User: The target is a putative endonuclease from Bacteroidota: MSSYNFYTYILTNKSKRVLYTGITNNLERRLYEHYTGADQPNSFTHKYQCYYLIWFERYQHVQQAIDREKEIKGWLRKKKVGLIGETNPDWRFLNEDIVEWPPSK
The starting binder is a nanobody (VHH): QVQLVESGGGLVQAGGSLRLSCAASGLTHTLLTMAWFRRAPGKEREFVAAISLVVDKTYYADSVKGRFTISRDHAKNTVSLQMNSLRPEDTAVYYCAAALGLRRSGVPTDGAYKYWGQGTRVTVSA

In silico complex, binder last:
């Protein structure tokens, strides 16, 4: 486990109306999977084209990421918007900083 | 808010080595990149090296390639700059910088960095 690299993250769609919260131990691969739908073609993120990373936190331990995900999923949208605004007030899509975007097939 | 504290500067003879360290504290979970810049007397601050905290990709100014190595300690949220084969022209104040914002390219400019340390002086004598 090379794995001080656990992430809690938030995705949105192009119009920035939909939010998805997830966790992963490989943010680069997970963004690819959301975009291609290769792992789950009927997933929420693939169905609603919710591929655009706008926020993340990185943790050393998986339980920290799990706990954070559960916390955020319990919040109203307003609180999630507040969190995103602390680090990414313009809601820039962060994908290009993590992976080649859009991914090639 | 992020605070950055540099250490490891000093006086060294040409050909020698130093290791700089930068400890990050505060709201560090969302940092994308940490970097080293330097300012020599009478010059503008220039890029030295950077590391992506997400994918561990490293970037170097041409003037330091092969001599300097940037690395990070995943457990301690610490970034280091190993400086070997030092030359008098490496004399400068070295600054640690961090970006919450986005960098698409591999060579970040100083304008992309929101957080800066106070600097640590490196003097390389002939």
């Amino acid at each position: 486990m090379s794995s001080y690299n656990f992430y809690t993250y938030i995705l949105t769609n192009k119009s920035k109306r939909v939010l998805y919260t997830g966790i992963t131990n490989n943010l680069e691969r997970r963004l690819y999977e959301h975009y291609t739908g290769a792992d789950q073609p009927n997933s929420f993120t693939h169905k609603y084209q919710c591929y655009y990373l706008i926020w993340f936190e990185r943790y050393q331990h998986v339980q920290q990421a799990i706990d954070r995900e559960k916390e955020i999923k319990g919040w109203l949208r307003k609180k999630k918007v507040g969190l995103i605004g602390e680090t990414n007030p313009d809601w820039r899509f962060l994908n290009e900083d993590i992976v080649e975007w859009p991914p090639s097939k | 808010q992020v605070q950055l504290v540099e250490s490891g500067g000093g006086l060294v003879q040409a050909g020698g080595s130093l290791r700089l360290s930068c400890a990050a504290s505060g709201l560090t979970h969302t940092l994308l990149t940490m970097a080293w810049f330097r300012r020599a007397p009478g010059k503008e601050r220039e890029f030295v090296a950077a590391i992506s905290l997400v994918v561990d990709k490293t970037y170097y100014a041409d003037s330091v390639k092969g001599r300097f190595t940037i690395s990070r300690d995943h457990a301690k949220n610490t970034v280091s700059l190993q400086m070997n084969s030092l030359r008098p022209e490496d004399t400068a104040v070295y600054y640690c910088a961090a970006a919450l914002g986005l960098r698409r390219s591999g060579v970040p400019t100083d304008g992309a960095y929101k957080y800066w340390g106070q600097g640590t002086r490196v003097t390389v004598s002939a």
Which part of the target is in play?

Expert: The site includes the target's strand residues Y7 and W55 through Y59, helical residues such as L27, E28, T87, D97 and I98, and loop residues such as M1, R92 and E100. Numbering runs sequentially along each chain, without an antibody scheme. Every structure and every effect on binding here is computed by a predictive model rather than measured.

User: What does L102A, in the binder's CDR3, do?

Expert: Predicted binding is about the same, so the starting sequence remains the working design. Alanine trims leucine to a methyl group, but the model cannot place either version reliably on the target, leaving no contacts to interpret.

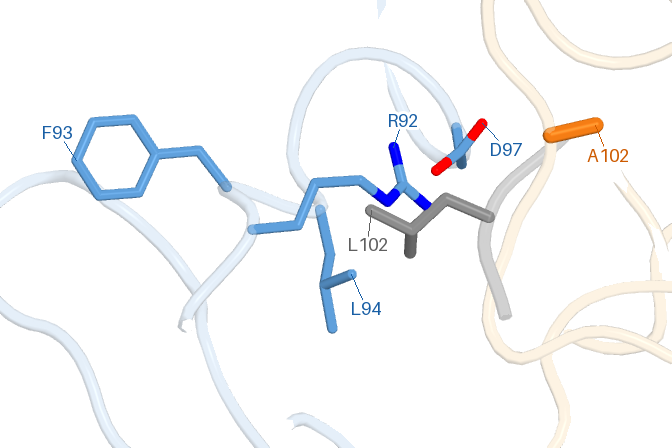
L102A is shown with the old side chain in gray, the new one in orange, and target residues R92, F93, L94 and D97 in blue. Here and below, any dashes link polar atoms that lie close in one sampled model; the description keeps to bonds found in a majority of the models.

User: And R104V, in the same loop?

Expert: This variant performs much like the working design in silico and is not kept. A long, positive side chain becomes short and hydrophobic, and the binder's placement stays uncertain.

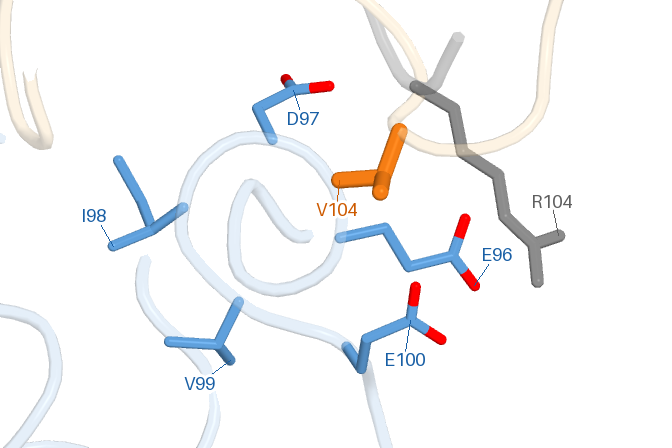
R104V is shown with target residues E96 through E100.

User: What about L32G/R104Q?

Expert: The pair underperforms in silico and is dropped. CDR1 loses a hydrophobic side chain and CDR3 loses a charge. Without a dependable pose, contacts cannot explain the decline, and neither substitution can be singled out.

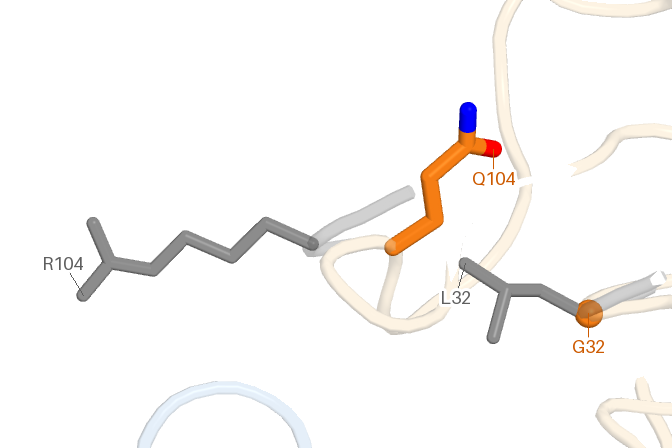
L32G/R104Q is shown with the old binder laid onto the new pose and no target residue close enough to draw.

User: How does V54F, in CDR2, fare?

Expert: Predicted binding is weaker, so valine stays. The aromatic ring may be too bulky here, though that is only an inference from size, since neither version docks convincingly.

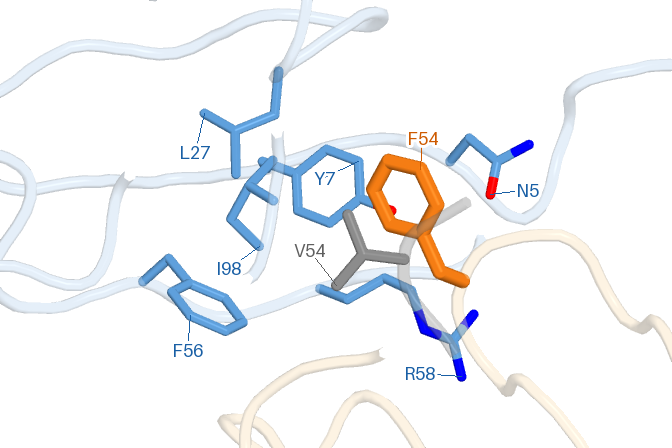
V54F is shown with target residues including Y7, L27, F56 and I98.

User: What happens with H29R, in CDR1?

Expert: The modelled interaction gets stronger, and this variant becomes the working design. The binder now has a credible pose, in which R29 lies against target E57 and Y59 and forms a backbone-to-backbone hydrogen bond with target R58. Histidine has the same backbone groups, so the gain plausibly comes from arginine's reach and its positive charge beside the acidic E57.

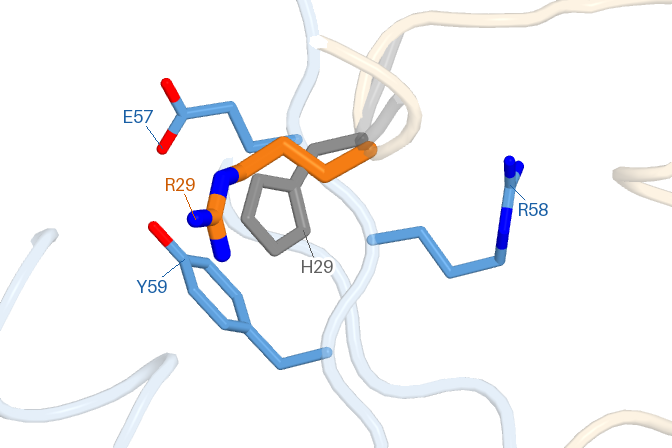
H29R is shown with target residues E57, R58 and Y59.

User: And S52N/L102A on top of that?

Expert: Predicted binding is much stronger, and both substitutions are carried forward. In CDR2, S52 only grazes target D97, whereas the longer N52 hydrogen-bonds to its backbone. In CDR3, the backbone hydrogen bond from L102 to target R92 gives way to a faint contact from A102. The new asparagine bond is a tempting explanation, but L102A alone appears only in the earlier, poorly placed binder, so the credit belongs to the pair.

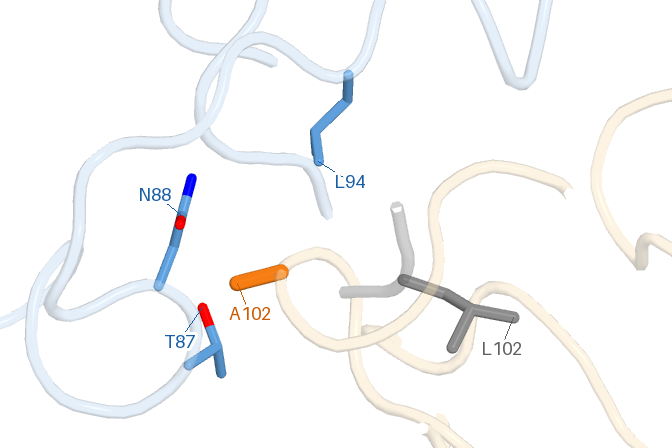
L102A is shown with target residues T87, N88 and L94, with the old binder laid onto the new pose.

User: What does R29K do?

Expert: The modelled interaction is essentially unchanged, and arginine stays. Lysine no longer rests against target R58, but it keeps the backbone bond to that residue and the contacts with target E57 and Y59. Either long, positive side chain seems to suit this spot.

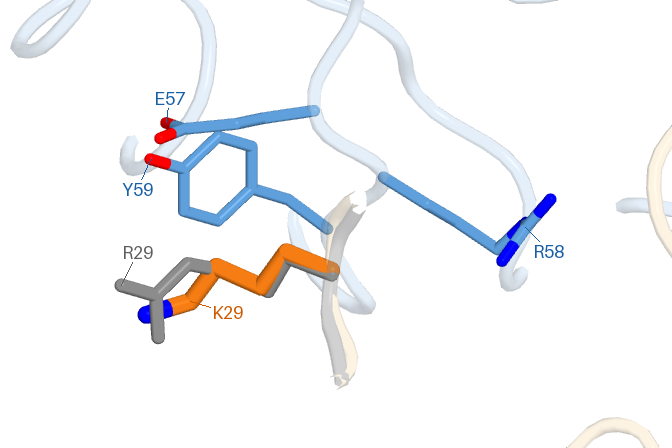
R29K is shown with target residues E57, R58 and Y59.

User: How about V55T, in CDR2?

Expert: By the model, it is about as likely to bind, so the working design keeps valine. V55 touches target E28 and I98, while the similarly shaped but more polar threonine touches only I98. That suggests the E28 contact contributes little by itself.

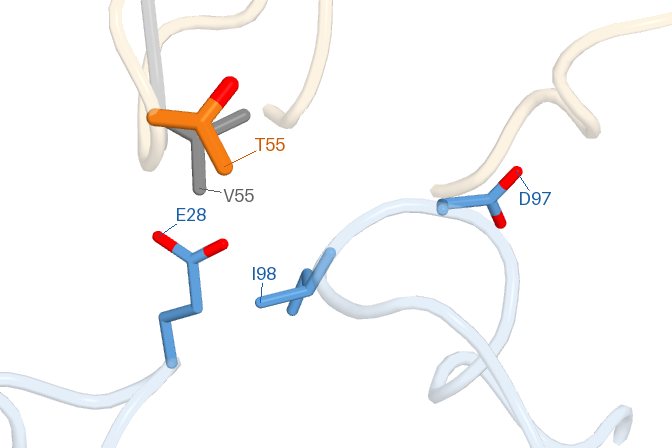
V55T is shown with target residues E28, D97 and I98.

User: And V54M next door?

Expert: It is predicted to destabilize the complex greatly and is discarded. V54 sits in a hydrophobic patch made of target Y7, L27, F56 and I98. Methionine meets the same residues, while binder V55 loses contact with target E28. That loss is tolerated in V55T, so the contacts do not explain the drop. Together with V54F, the result suggests that this patch fits a compact side chain better than a larger one.

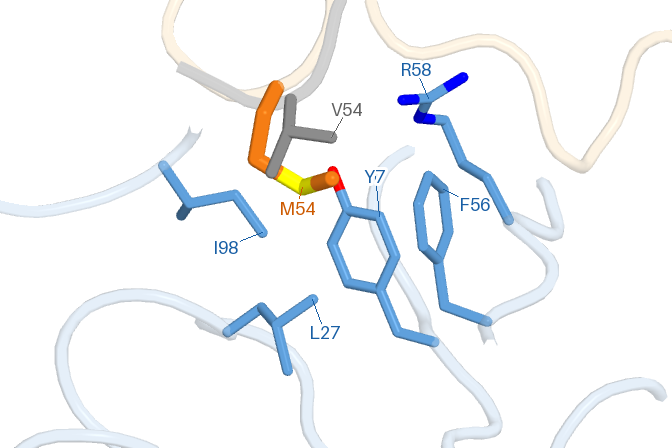
V54M is shown with target residues Y7, L27, F56, R58 and I98.

User: What comes of L100Y, in CDR3?

Expert: It outperforms the working design in silico and takes its place. Both side chains lean on target T87, and binder T30 gains a contact with target E57. The flat ring may cover T87 better or subtly shift how CDR1 sits.

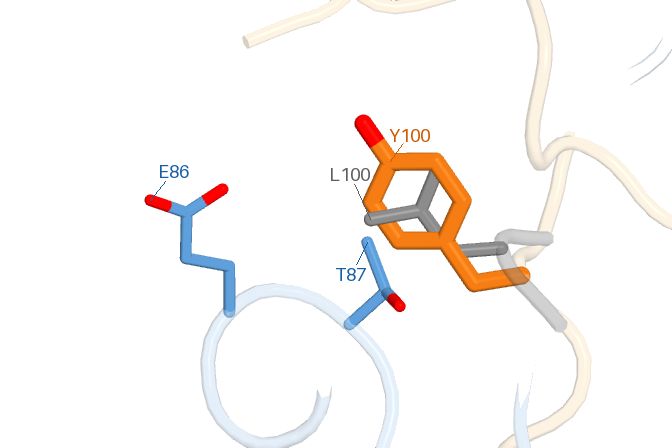
L100Y is shown with target residues E86 and T87.

User: What about T30S, in CDR1?

Expert: This substitution is predicted to stabilize the complex and joins the working design. Threonine lies against target W55 and E57, whereas serine hydrogen-bonds to the backbone of target F56 and touches target T87. Removing the methyl group probably lets the hydroxyl approach the strand.

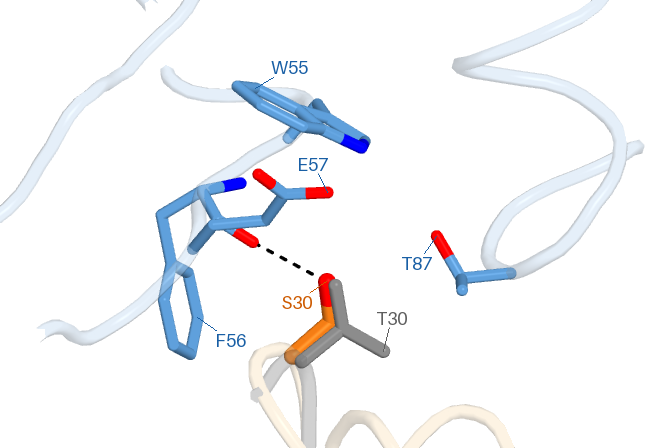
T30S is shown with target residues W55, F56, E57 and T87.

User: How does R29W compare?

Expert: Predicted binding is far weaker, so arginine is retained. Tryptophan preserves the backbone pairing with target R58. However, it loses the contacts with target E57 and Y59, along with a further hydrogen bond that arginine now makes to the R58 backbone. A rigid, uncharged ring apparently cannot follow this surface as arginine or lysine does.

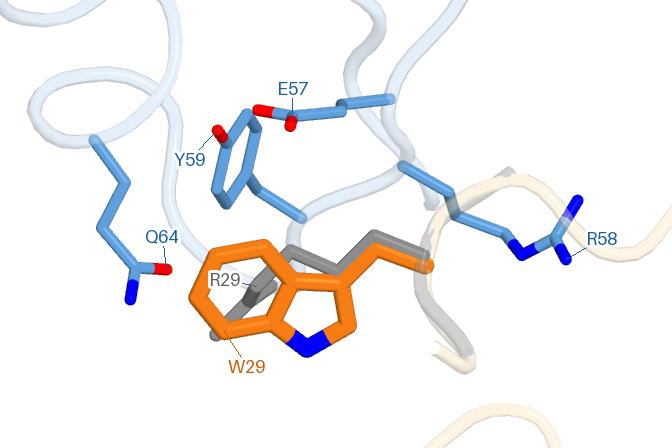
R29W is shown with target residues E57, R58, Y59 and Q64.

User: And N52G/R104L?

Expert: The modelled interaction gets much weaker, and neither substitution is kept. Glycine gives up the hydrogen bond from binder N52 to the backbone of target D97. Leucine loses the marginal contact between binder R104 and target E100, as well as a positive charge near that acidic residue. The missing hydrogen bond seems the likelier cause, but this variant does not separate the two.

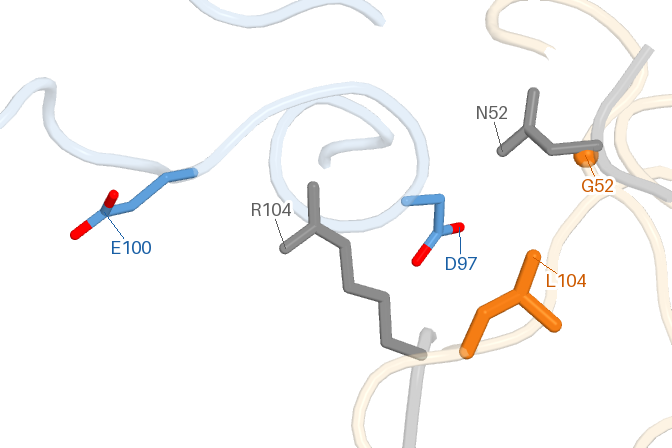
N52G/R104L is shown with target residues D97 and E100.

User: What does R29P/Y100L give?

Expert: It underperforms by a wide margin in silico and is set aside. Proline touches target W55, E57 and T87 but loses arginine's hydrogen bonds to target R58, plausibly because it lacks both a backbone NH and a polar side chain. Binder S30 leaves T87 and pairs backbones with target F56, while binder A75 reaches target Y4. Binder L100 still contacts T87, but it reverses an earlier gain, so both substitutions may contribute.

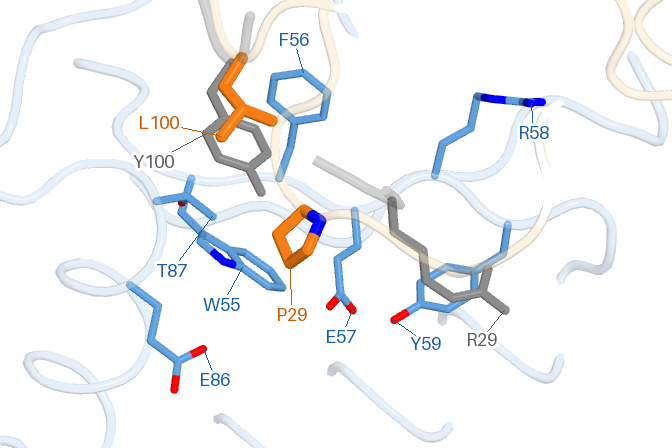
R29P/Y100L is shown with target residues W55 through Y59, E86 and T87.

User: How about R29L/L53Q?

Expert: By the model, this variant is far less likely to bind, and the working design stands. Beforehand, binder R29 engages target E57 through Y59, and L53 in CDR2 brushes target Y7 and R58. Afterwards, the binder has no trustworthy placement. Losing arginine's charge and reach could account for that, although the polar glutamine may share the blame.

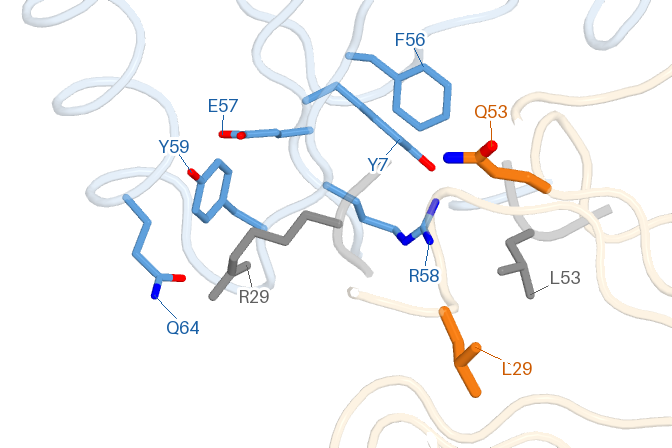
R29L/L53Q is laid onto the earlier design's pose, with target residues including Y7, E57, R58 and Y59.

User: What happens with D56G, in CDR2?

Expert: Predicted binding holds steady, and aspartate stays. Binder D56 only skims target M1, and glycine makes no lasting contact. In the binder's framework, H74 gains a contact with target R58, and R72 is no longer close to that residue's like charge, with no evident net benefit.

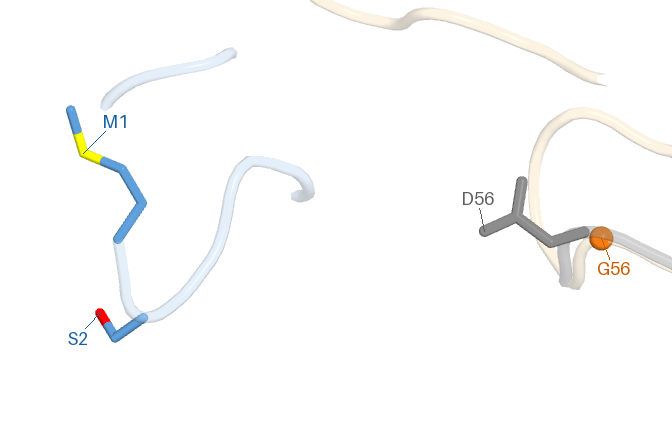
D56G is shown with target residues M1 and S2.

User: And Y100I?

Expert: The modelled interaction gets weaker, so tyrosine remains. Isoleucine still meets target T87, but binder L31 loses its backbone hydrogen bond to target R58. Since leucine also trails tyrosine, the aromatic side chain may help position the binder so that CDR1 sits well on the strand.

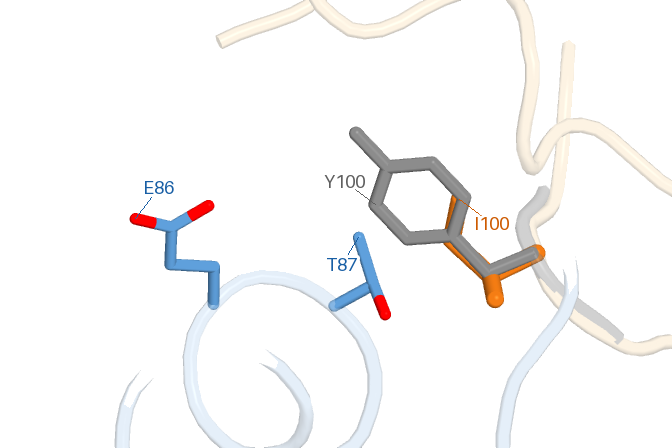
Y100I is shown with target residues E86 and T87.

User: Which design comes out best overall?

Expert: It is H29R/T30S/S52N/L100Y/L102A, with a confidently modelled interface and far stronger predicted binding than the start: QVQLVESGGGLVQAGGSLRLSCAASGLTRSLLTMAWFRRAPGKEREFVAAINLVVDKTYYADSVKGRFTISRDHAKNTVSLQMNSLRPEDTAVYYCAAAYGARRSGVPTDGAYKYWGQGTRVTVSA

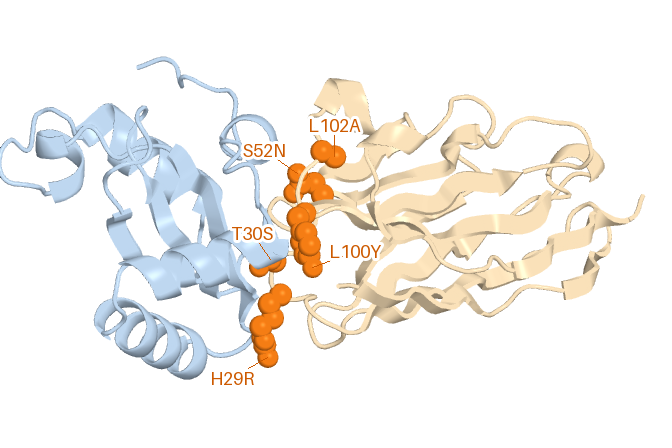
The whole final complex is shown with the target in pale blue, the binder in pale orange, and side chains that differ from the start as orange spheres.

User: What does this target want from a binder?

Expert: The predictions favor a CDR1 that hydrogen-bonds along the target strand from F56 to Y59. That means a long, positive arginine or lysine at binder position 29, a small serine at 30, and the backbone of L31 within reach of target R58. Binder L32 adds contact with target F56, D97 and I98, though no variant isolates its contribution.

In CDR2, they favor a compact valine at 54 against the target's hydrophobic patch, and asparagine at 52 bonding to the backbone of target D97, although the evidence for N52 comes from paired substitutions. In CDR3, tyrosine at 100 is preferred beside target T87. Binder positions 55 and 56 look more forgiving, accepting threonine and glycine respectively. Binder R72 and R103 remain near the like charges of target R58 and R92, at an unknown cost.

The predictions argue against methionine or phenylalanine at 54, leucine or isoleucine at 100, and tryptophan at 29. Proline or leucine at 29 and glycine at 52 also look risky, though each appears only alongside another substitution.